The starting design is a 69-residue minibinder that lies against a cupin from Streptomyces, using both of its helices and both of its strands. All structures and binding effects described here come from modelling, not from laboratory measurement.

Target sequence: MQTSDNGARHLEELALFLSVHWDRGPGILWPDQDHPACRANATEVDLAVLGAELSAVLGAVVRVTRGVPDAPGQVRGGPDSARTLVRQVSRGGGWTLGPGTGSVPAEPFHCRLRAGELLYVPPGRAWTAELSAAARYLLIRVESAG

Starting design: MPKRKRLKLIVLNEGFTDEEVLEAIRFLEAQLEDPGEDPEEAIREKLEEVRRAKRHGVGVVKIVEVEED

Predicted starting complex, target first:
């Protein structure tokens, strides 16, 4: 039987993706699996469960929150010291990742995330997005292990 | 169970030809419930995004489940 816990497999996807990019640089993940917290109808409990599960796997403090646009259709985030996964939950969105401190090239990186795709933002990078009013996204923030 | 499965990380913008990347993009586009007005243009746009990501040092990653012998 091929039945599996898609949530558990998605946790493995996230952990593997983070392990590769942790000290390397930004990345975009096209996931194979899904987790209840990543669905449009996720509850606050679902988000807290994902955070706790990922914390256990990573050995780090993980907080999962719904993204809240700064203004209609406009998102701003960072720079800060946390490692952030941005998960596009519904619709598509245009995302822009600013250059790192002292990085070359100094140009921003533009991408479009489709529902289900994730952008990893390393510490010290800013990001922005242009989203439709119906679009939803998650912020998955990872602090250093204690 | 005679076989077990593992996850394999594939960095699409490293070590793959454009045709291999297009095949991965086409597979993902075929899974969309709403492919939009022009799916071939969307595929081309996604390929350009993968190229742009490479220039900016941004990995584009797909993780797949594979069986071990």
């Amino acid at each position: 039987m091929q039945t599996s816990d898609n949530g558990a497999r998605h946790l493995e996807e996230l952990a593997l993706f983070l392990s590769v990019h942790w000290d390397r640089g930004p990345g975009i993940l096209w996931p194979d699996q899904d987790h209840p917290a990543c669905r449009a109808n996720a509850t606050e409990v679902d988000l807290a469960v994902l955070g706790a599960e990922l914390s256990a796997v990573l050995g780090a403090v993980v907080r999962v929150t719904r993204g809240v646009p700064d203004a209609p259709g406009q998102v701003r985030g960072g720079p800060d010291s946390a490692r952030t996964l941005v998960r596009q939950v519904s619709r598509g969105g245009g995302w822009t990742l600013g250059p790192g401190t002292g990085s070359v090239p100094a140009e921003p990186f533009h991408c479009r995330l489709r529902a289900g795709e994730l952008l990893y933002v390393p510490p010290g990078r800013a990001w922005t997005a242009e989203l439709s009013a119906a679009a939803r996204y998650l912020l998955i923030r990872v602090e250093s292990a204690g | 169970m005679p076989k077990r499965k593992r996850l394999k990380l594939i960095v699409l913008n490293e070590g793959f030809t454009d045709e291999e990347v297009l095949e991965a993009i086409r597979f993902l586009e075929a899974q969309l419930e709403d492919p939009g007005e022009d799916p071939e243009e969307a595929i081309r746009e996604k390929l350009e995004e993968v190229r742009r990501a490479k220039r900016h040092g941004v990995g584009v990653v797909k993780i797949v489940e594979v069986e071990e012998d």

The binder's second strand pairs with a target strand, with backbone hydrogen bonds from G59 and V61 to the target's P26, I28 and W30. Binder L12, I25, L28, K46, V50 and V60 gather around target W30. The binder's first strand rests on the target helix bearing L16 and V20, while its second helix covers target F109.

Round 1 tries E49W, H56F and V61I, and the predicted effect is neutral. W49 gives up a hydrogen bond to the backbone of target R112 but gains packing on target I28 and F109. F56 and I61 also reach more of the target. The added contact brings no net gain, and the starting design remains the running best.

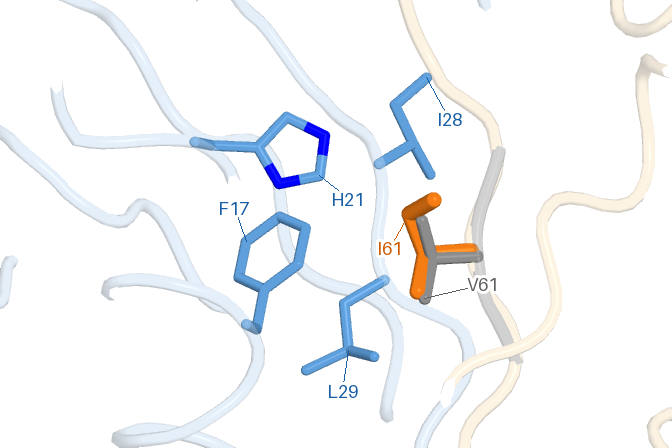
V61I beside target F17, H21, I28 and L29, with the old side chain gray, the new one orange and target residues blue. Here and below, any dashes link polar atoms that lie close in one sampled model; some don't hold up in repeat predictions, and the text doesn't count them.

In round 2, E14N, E29Q and A53E make the design far less likely to bind, by the model. No reliable pose emerges, so any explanation rests on the old contacts. The mutations remove the charges that paired with target R24 and R114, and put a carboxylate where alanine met the ring of target F109. Any of these could be responsible.

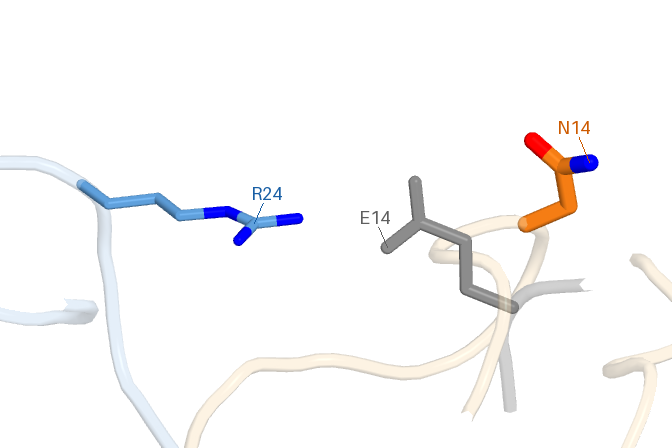
E14N near target R24, with the variant laid onto the earlier design's pose.

Round 3 makes L9M alone, leaving the modelled interface about as good as before. Methionine lies against target L16 and V20 just as leucine does, suggesting that either greasy side chain suits this patch. Leucine stays.

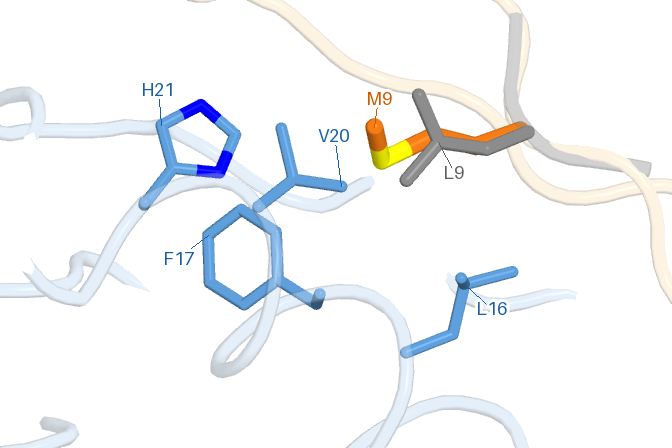
L9M beside target L16, F17, V20 and H21.

G59E, in round 4, is predicted to boost binding greatly and gives a new running best. The glutamate keeps the backbone pairing, hydrogen-bonds to target H21 and takes over from binder E14 as the salt-bridge partner of target R24. These bonds need not be the cause, since replacing a flexible glycine may itself steady the pairing strand.

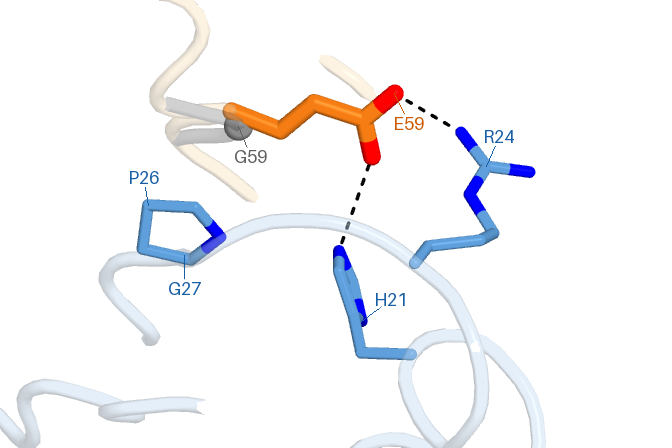
G59E beside target H21, R24, P26 and G27.

Round 5 tests L28H, with essentially no predicted effect. Histidine retains leucine's packing on target W30 and E117 and adds a hydrogen bond to the latter. Meanwhile, binder K46 loses a hydrogen bond to the backbone of target R112, so the changes may cancel. The running best is unchanged.

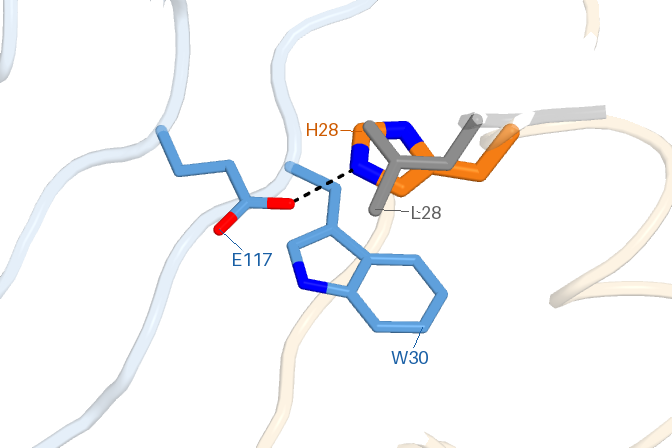
L28H beside target W30 and E117.

With L7Q, E59R, K62M and E65L in round 6, the modelled interface deteriorates. R59 brings a positive charge close to target R24, and L65 cannot keep the salt bridge to target R9. Q7 bonds to that arginine's backbone, while position 62 makes little contact either way. The charge changes are plausible causes, though neither is isolated, and the set is dropped.

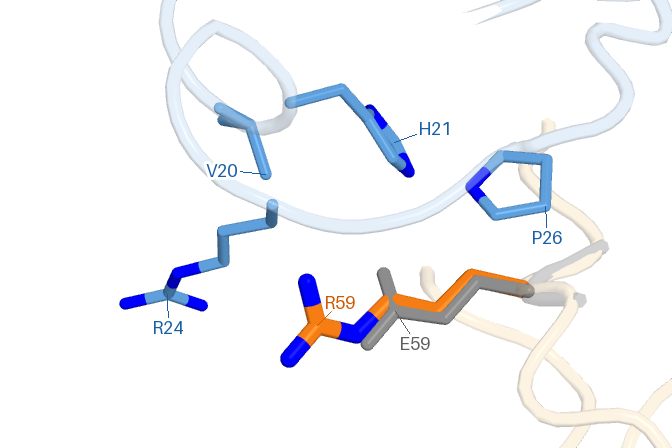
E59R beside target V20, H21, R24 and P26.

Round 7 combines L28H, Q31R and E65W, which together are expected to help, and all join the running best. R31 forms a salt bridge and a hydrogen bond with target D32, which glutamine only grazed. W65 trades the salt bridge to target R9 for broad packing over target R9, E12, E13 and D32, and hydrogen-bonds to E13. Because L28H was neutral alone, the gain probably involves one or both of the others.

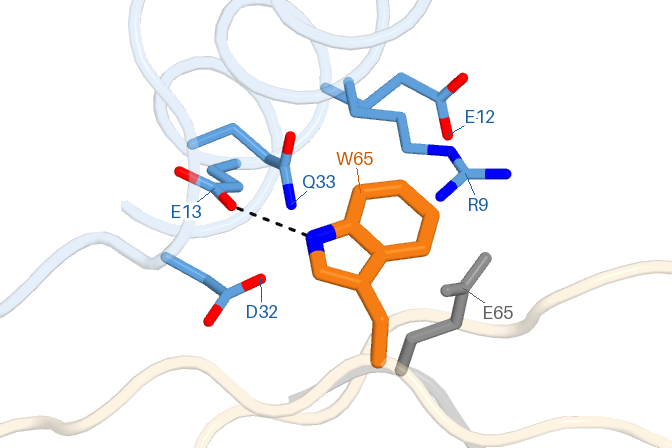
E65W beside target R9, E12, E13, D32 and Q33.

L9I, D34N, V60F and I63E, in round 8, leave the design about as likely to bind, by the model. I9 loses touch with target V20, N34 drops a hydrogen bond to target R114, and F60 covers the same residues as valine. E63 sits near the like charge of target E13 but preserves the backbone pairing. Binder K46 also loses its salt bridge to target E117. The set is tolerated but not kept.

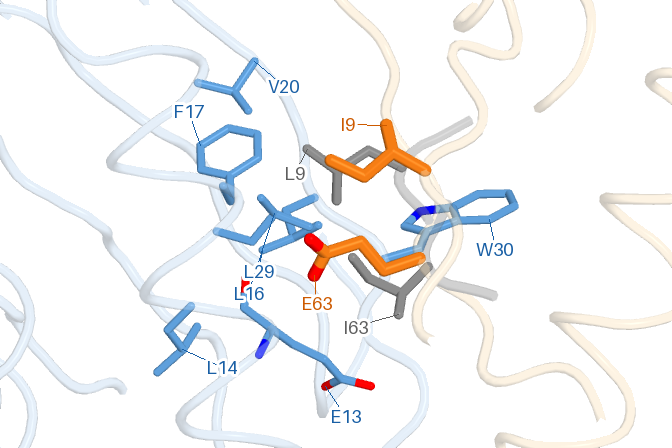
I63E and L9I among target E13, L14, L16, F17, V20, L29 and W30.

Round 9 makes the single mutation K46D, and the predicted effect is strongly negative. Aspartate turns a repulsion with target R114 into a salt bridge, yet loses both the packing on target W30 and the salt bridge to target E117. Binder E59 also loses its backbone bond to target P26. Since the E117 bridge vanished without net cost in round 8, lysine's long hydrocarbon stem against the tryptophan may be the greater loss. Lysine stays.

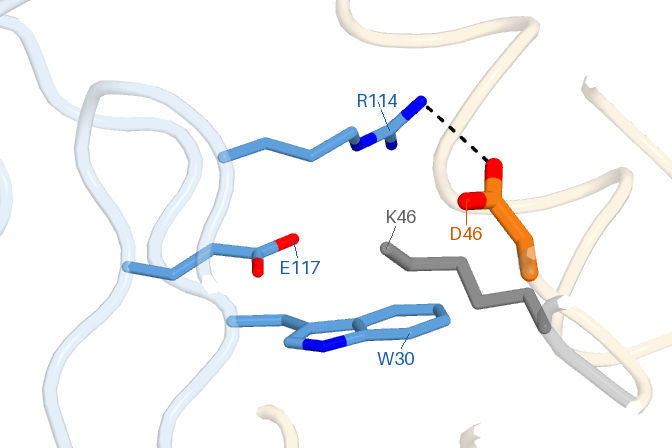
K46D beside target W30, R114 and E117.

The mutations of round 10, R31Y, L32W and I63Y, are expected to hurt. Y31 abandons target D32, while W32 meets target R114 much as leucine did. Y63 reaches target L16 and F17 but loses its backbone bond to target W30. Weaker strand pairing and the lost salt bridge are both possible explanations, and none of the mutations is kept.

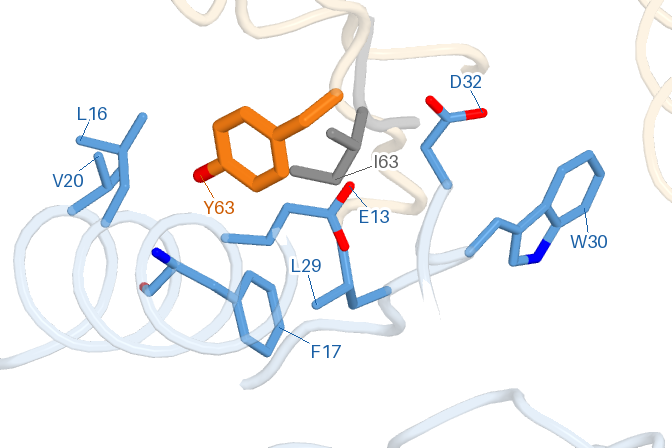
I63Y among target E13, L16, F17, V20, L29, W30 and D32.

Round 11 introduces L7P, G36E, E49Q and R55E, and the modelled interface improves, so all are carried forward. Where glycine had no lasting contact, E36 forms salt bridges with target R112 and R114. Q49 preserves the contacts of glutamate, P7 still rests on target E12 and L16, and position 55 stays peripheral. An acid beside the arginines is an appealing explanation, but its share cannot be separated out.

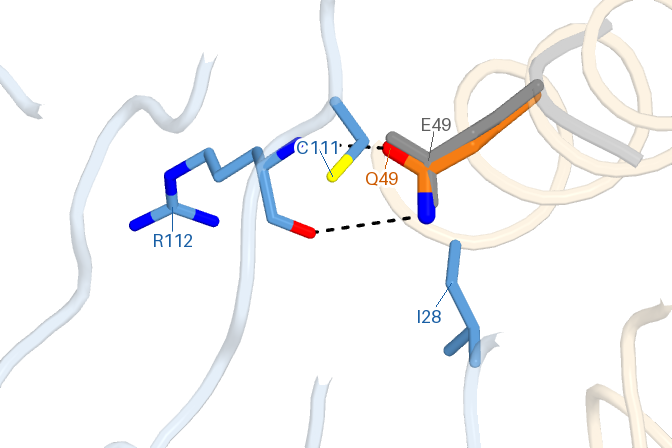
E49Q beside target I28, C111 and R112.

In round 12, I25L, K46N, H56L and V61M are predicted to diminish binding sharply and are discarded. L25 stays on target W30 and L56 widens its contacts, but M61 slips off target L29. N46 loses target W30 and E117, as aspartate did, which again suggests that short side chains serve poorly here.

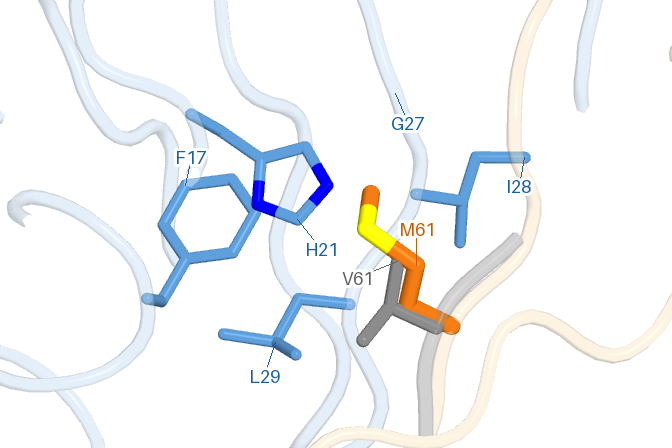
V61M beside target F17, H21, G27, I28 and L29.

Round 13 brings I25T, L32W, A42Q and R52V, and the modelled interface deteriorates greatly. T25 offers target W30 a smaller, more polar surface, and V52 loses the hydrogen bond to the backbone of target H110. W32 moves from target R114 toward target P31, D34 and G116. Q42 bonds to that arginine, but binder D34 and E36 lose their bonds to it. With no single cause evident, the running best stands.

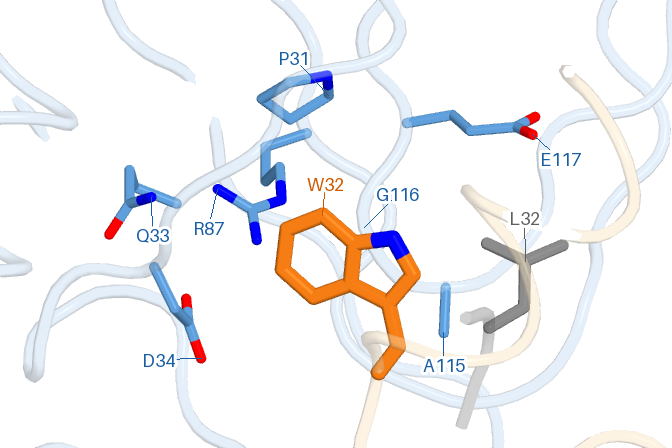
L32W among target P31, Q33, D34, R87, A115, G116 and E117.

For H28F, R52V, V61M and I63N, in round 14, the predicted effect is strongly negative, and the set is dropped. F28 cannot hydrogen-bond to target E117, and V52 again lets go of the backbone of target H110. Both M61 and N63 leave target L29, so the paired strands may pack less well even though their backbone bonds survive.

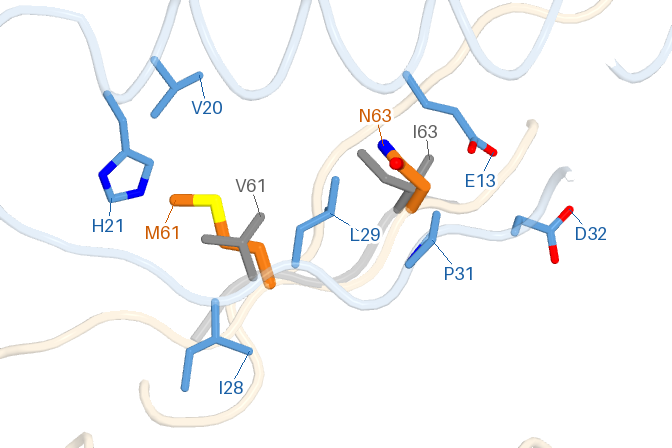
V61M and I63N among target E13, V20, H21, I28, L29, P31 and D32.

I25N, H28F, L32K and K62E, in round 15, are expected to hurt badly and are not kept. N25 places a polar amide against target W30, E62 largely withdraws from that ring, and F28 loses target E117. K32 no longer packs on target R114, perhaps repelled by its charge, and binder R31 loses its salt bridge to target D32. Poorer packing around the tryptophan is one possible cause.

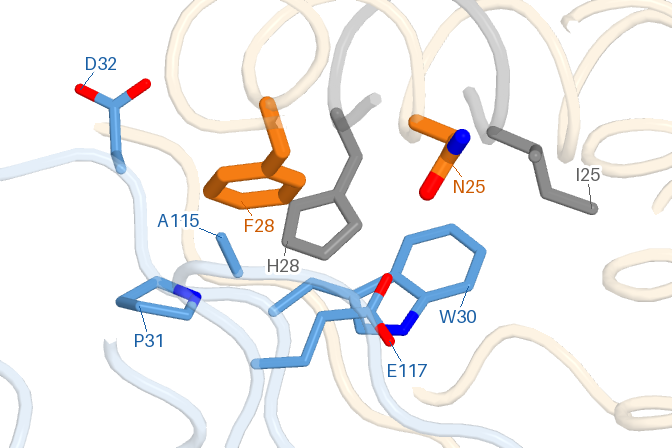
H28F and I25N near target W30, P31, D32, A115 and E117, with the old binder laid onto the new pose.

Round 16 tests E59S, and predicted binding holds about steady, so the running best stays. Serine loses the bonds to target H21 and R24 but keeps the backbone pairing. Those side-chain bonds therefore look dispensable in this design, and the gain in round 4 may owe more to replacing glycine.

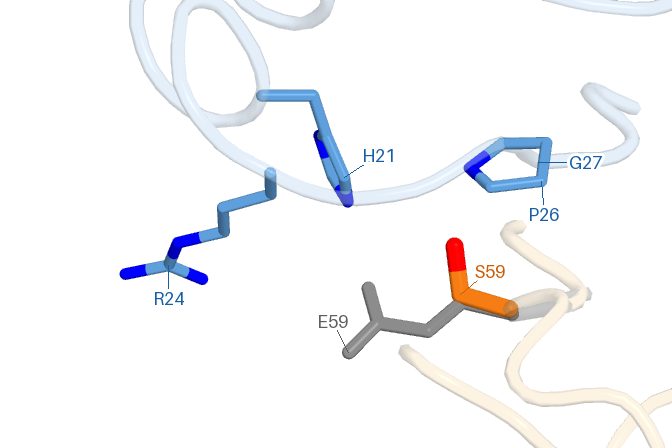
E59S beside target H21, R24, P26 and G27.

The best design overall is that of round 11, carrying L7P, L28H, Q31R, G36E, E49Q, R55E, G59E and E65W. By the model, it is far more likely to bind than the start, and its interface is predicted with confidence.

Final design: MPKRKRPKLIVLNEGFTDEEVLEAIRFHEARLEDPEEDPEEAIREKLEQVRRAKEHGVEVVKIVWVEED

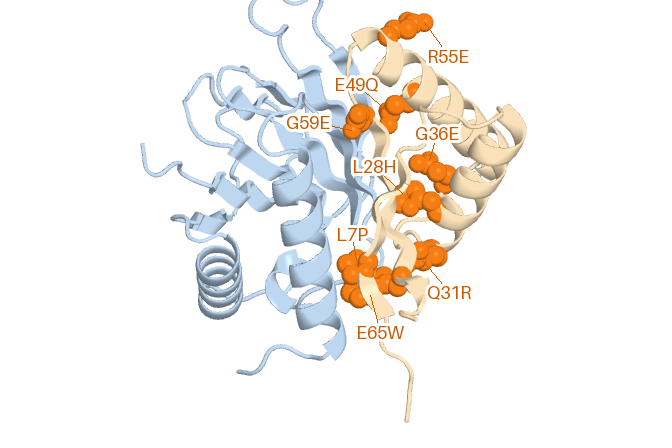
The whole final complex, with the target pale blue, the binder pale orange and side chains that differ from the start as orange spheres.

For this target, the predictions favor a binder strand that pairs with target P26, I28 and W30. Binder position 59 does well with glutamate or serine, and 61 with valine or isoleucine packed on target L29. Around target W30, they favor a long lysine at binder position 46, isoleucine at 25, and histidine or leucine at 28. Position 9 accepts several hydrophobic side chains against target L16.

At the rim, the predictions favor binder R31 beside target D32, W65 over the target helix and E36 near target R112 and R114, although each arrived with other mutations. The clearest things to avoid are glycine at binder position 59 and a short acid at 46. Arginine at 59, methionine at 61, valine at 52, phenylalanine at 28, tryptophan at 32, a charge at 53 and polar residues at 25 are also suspect, but only on the evidence of combined mutations.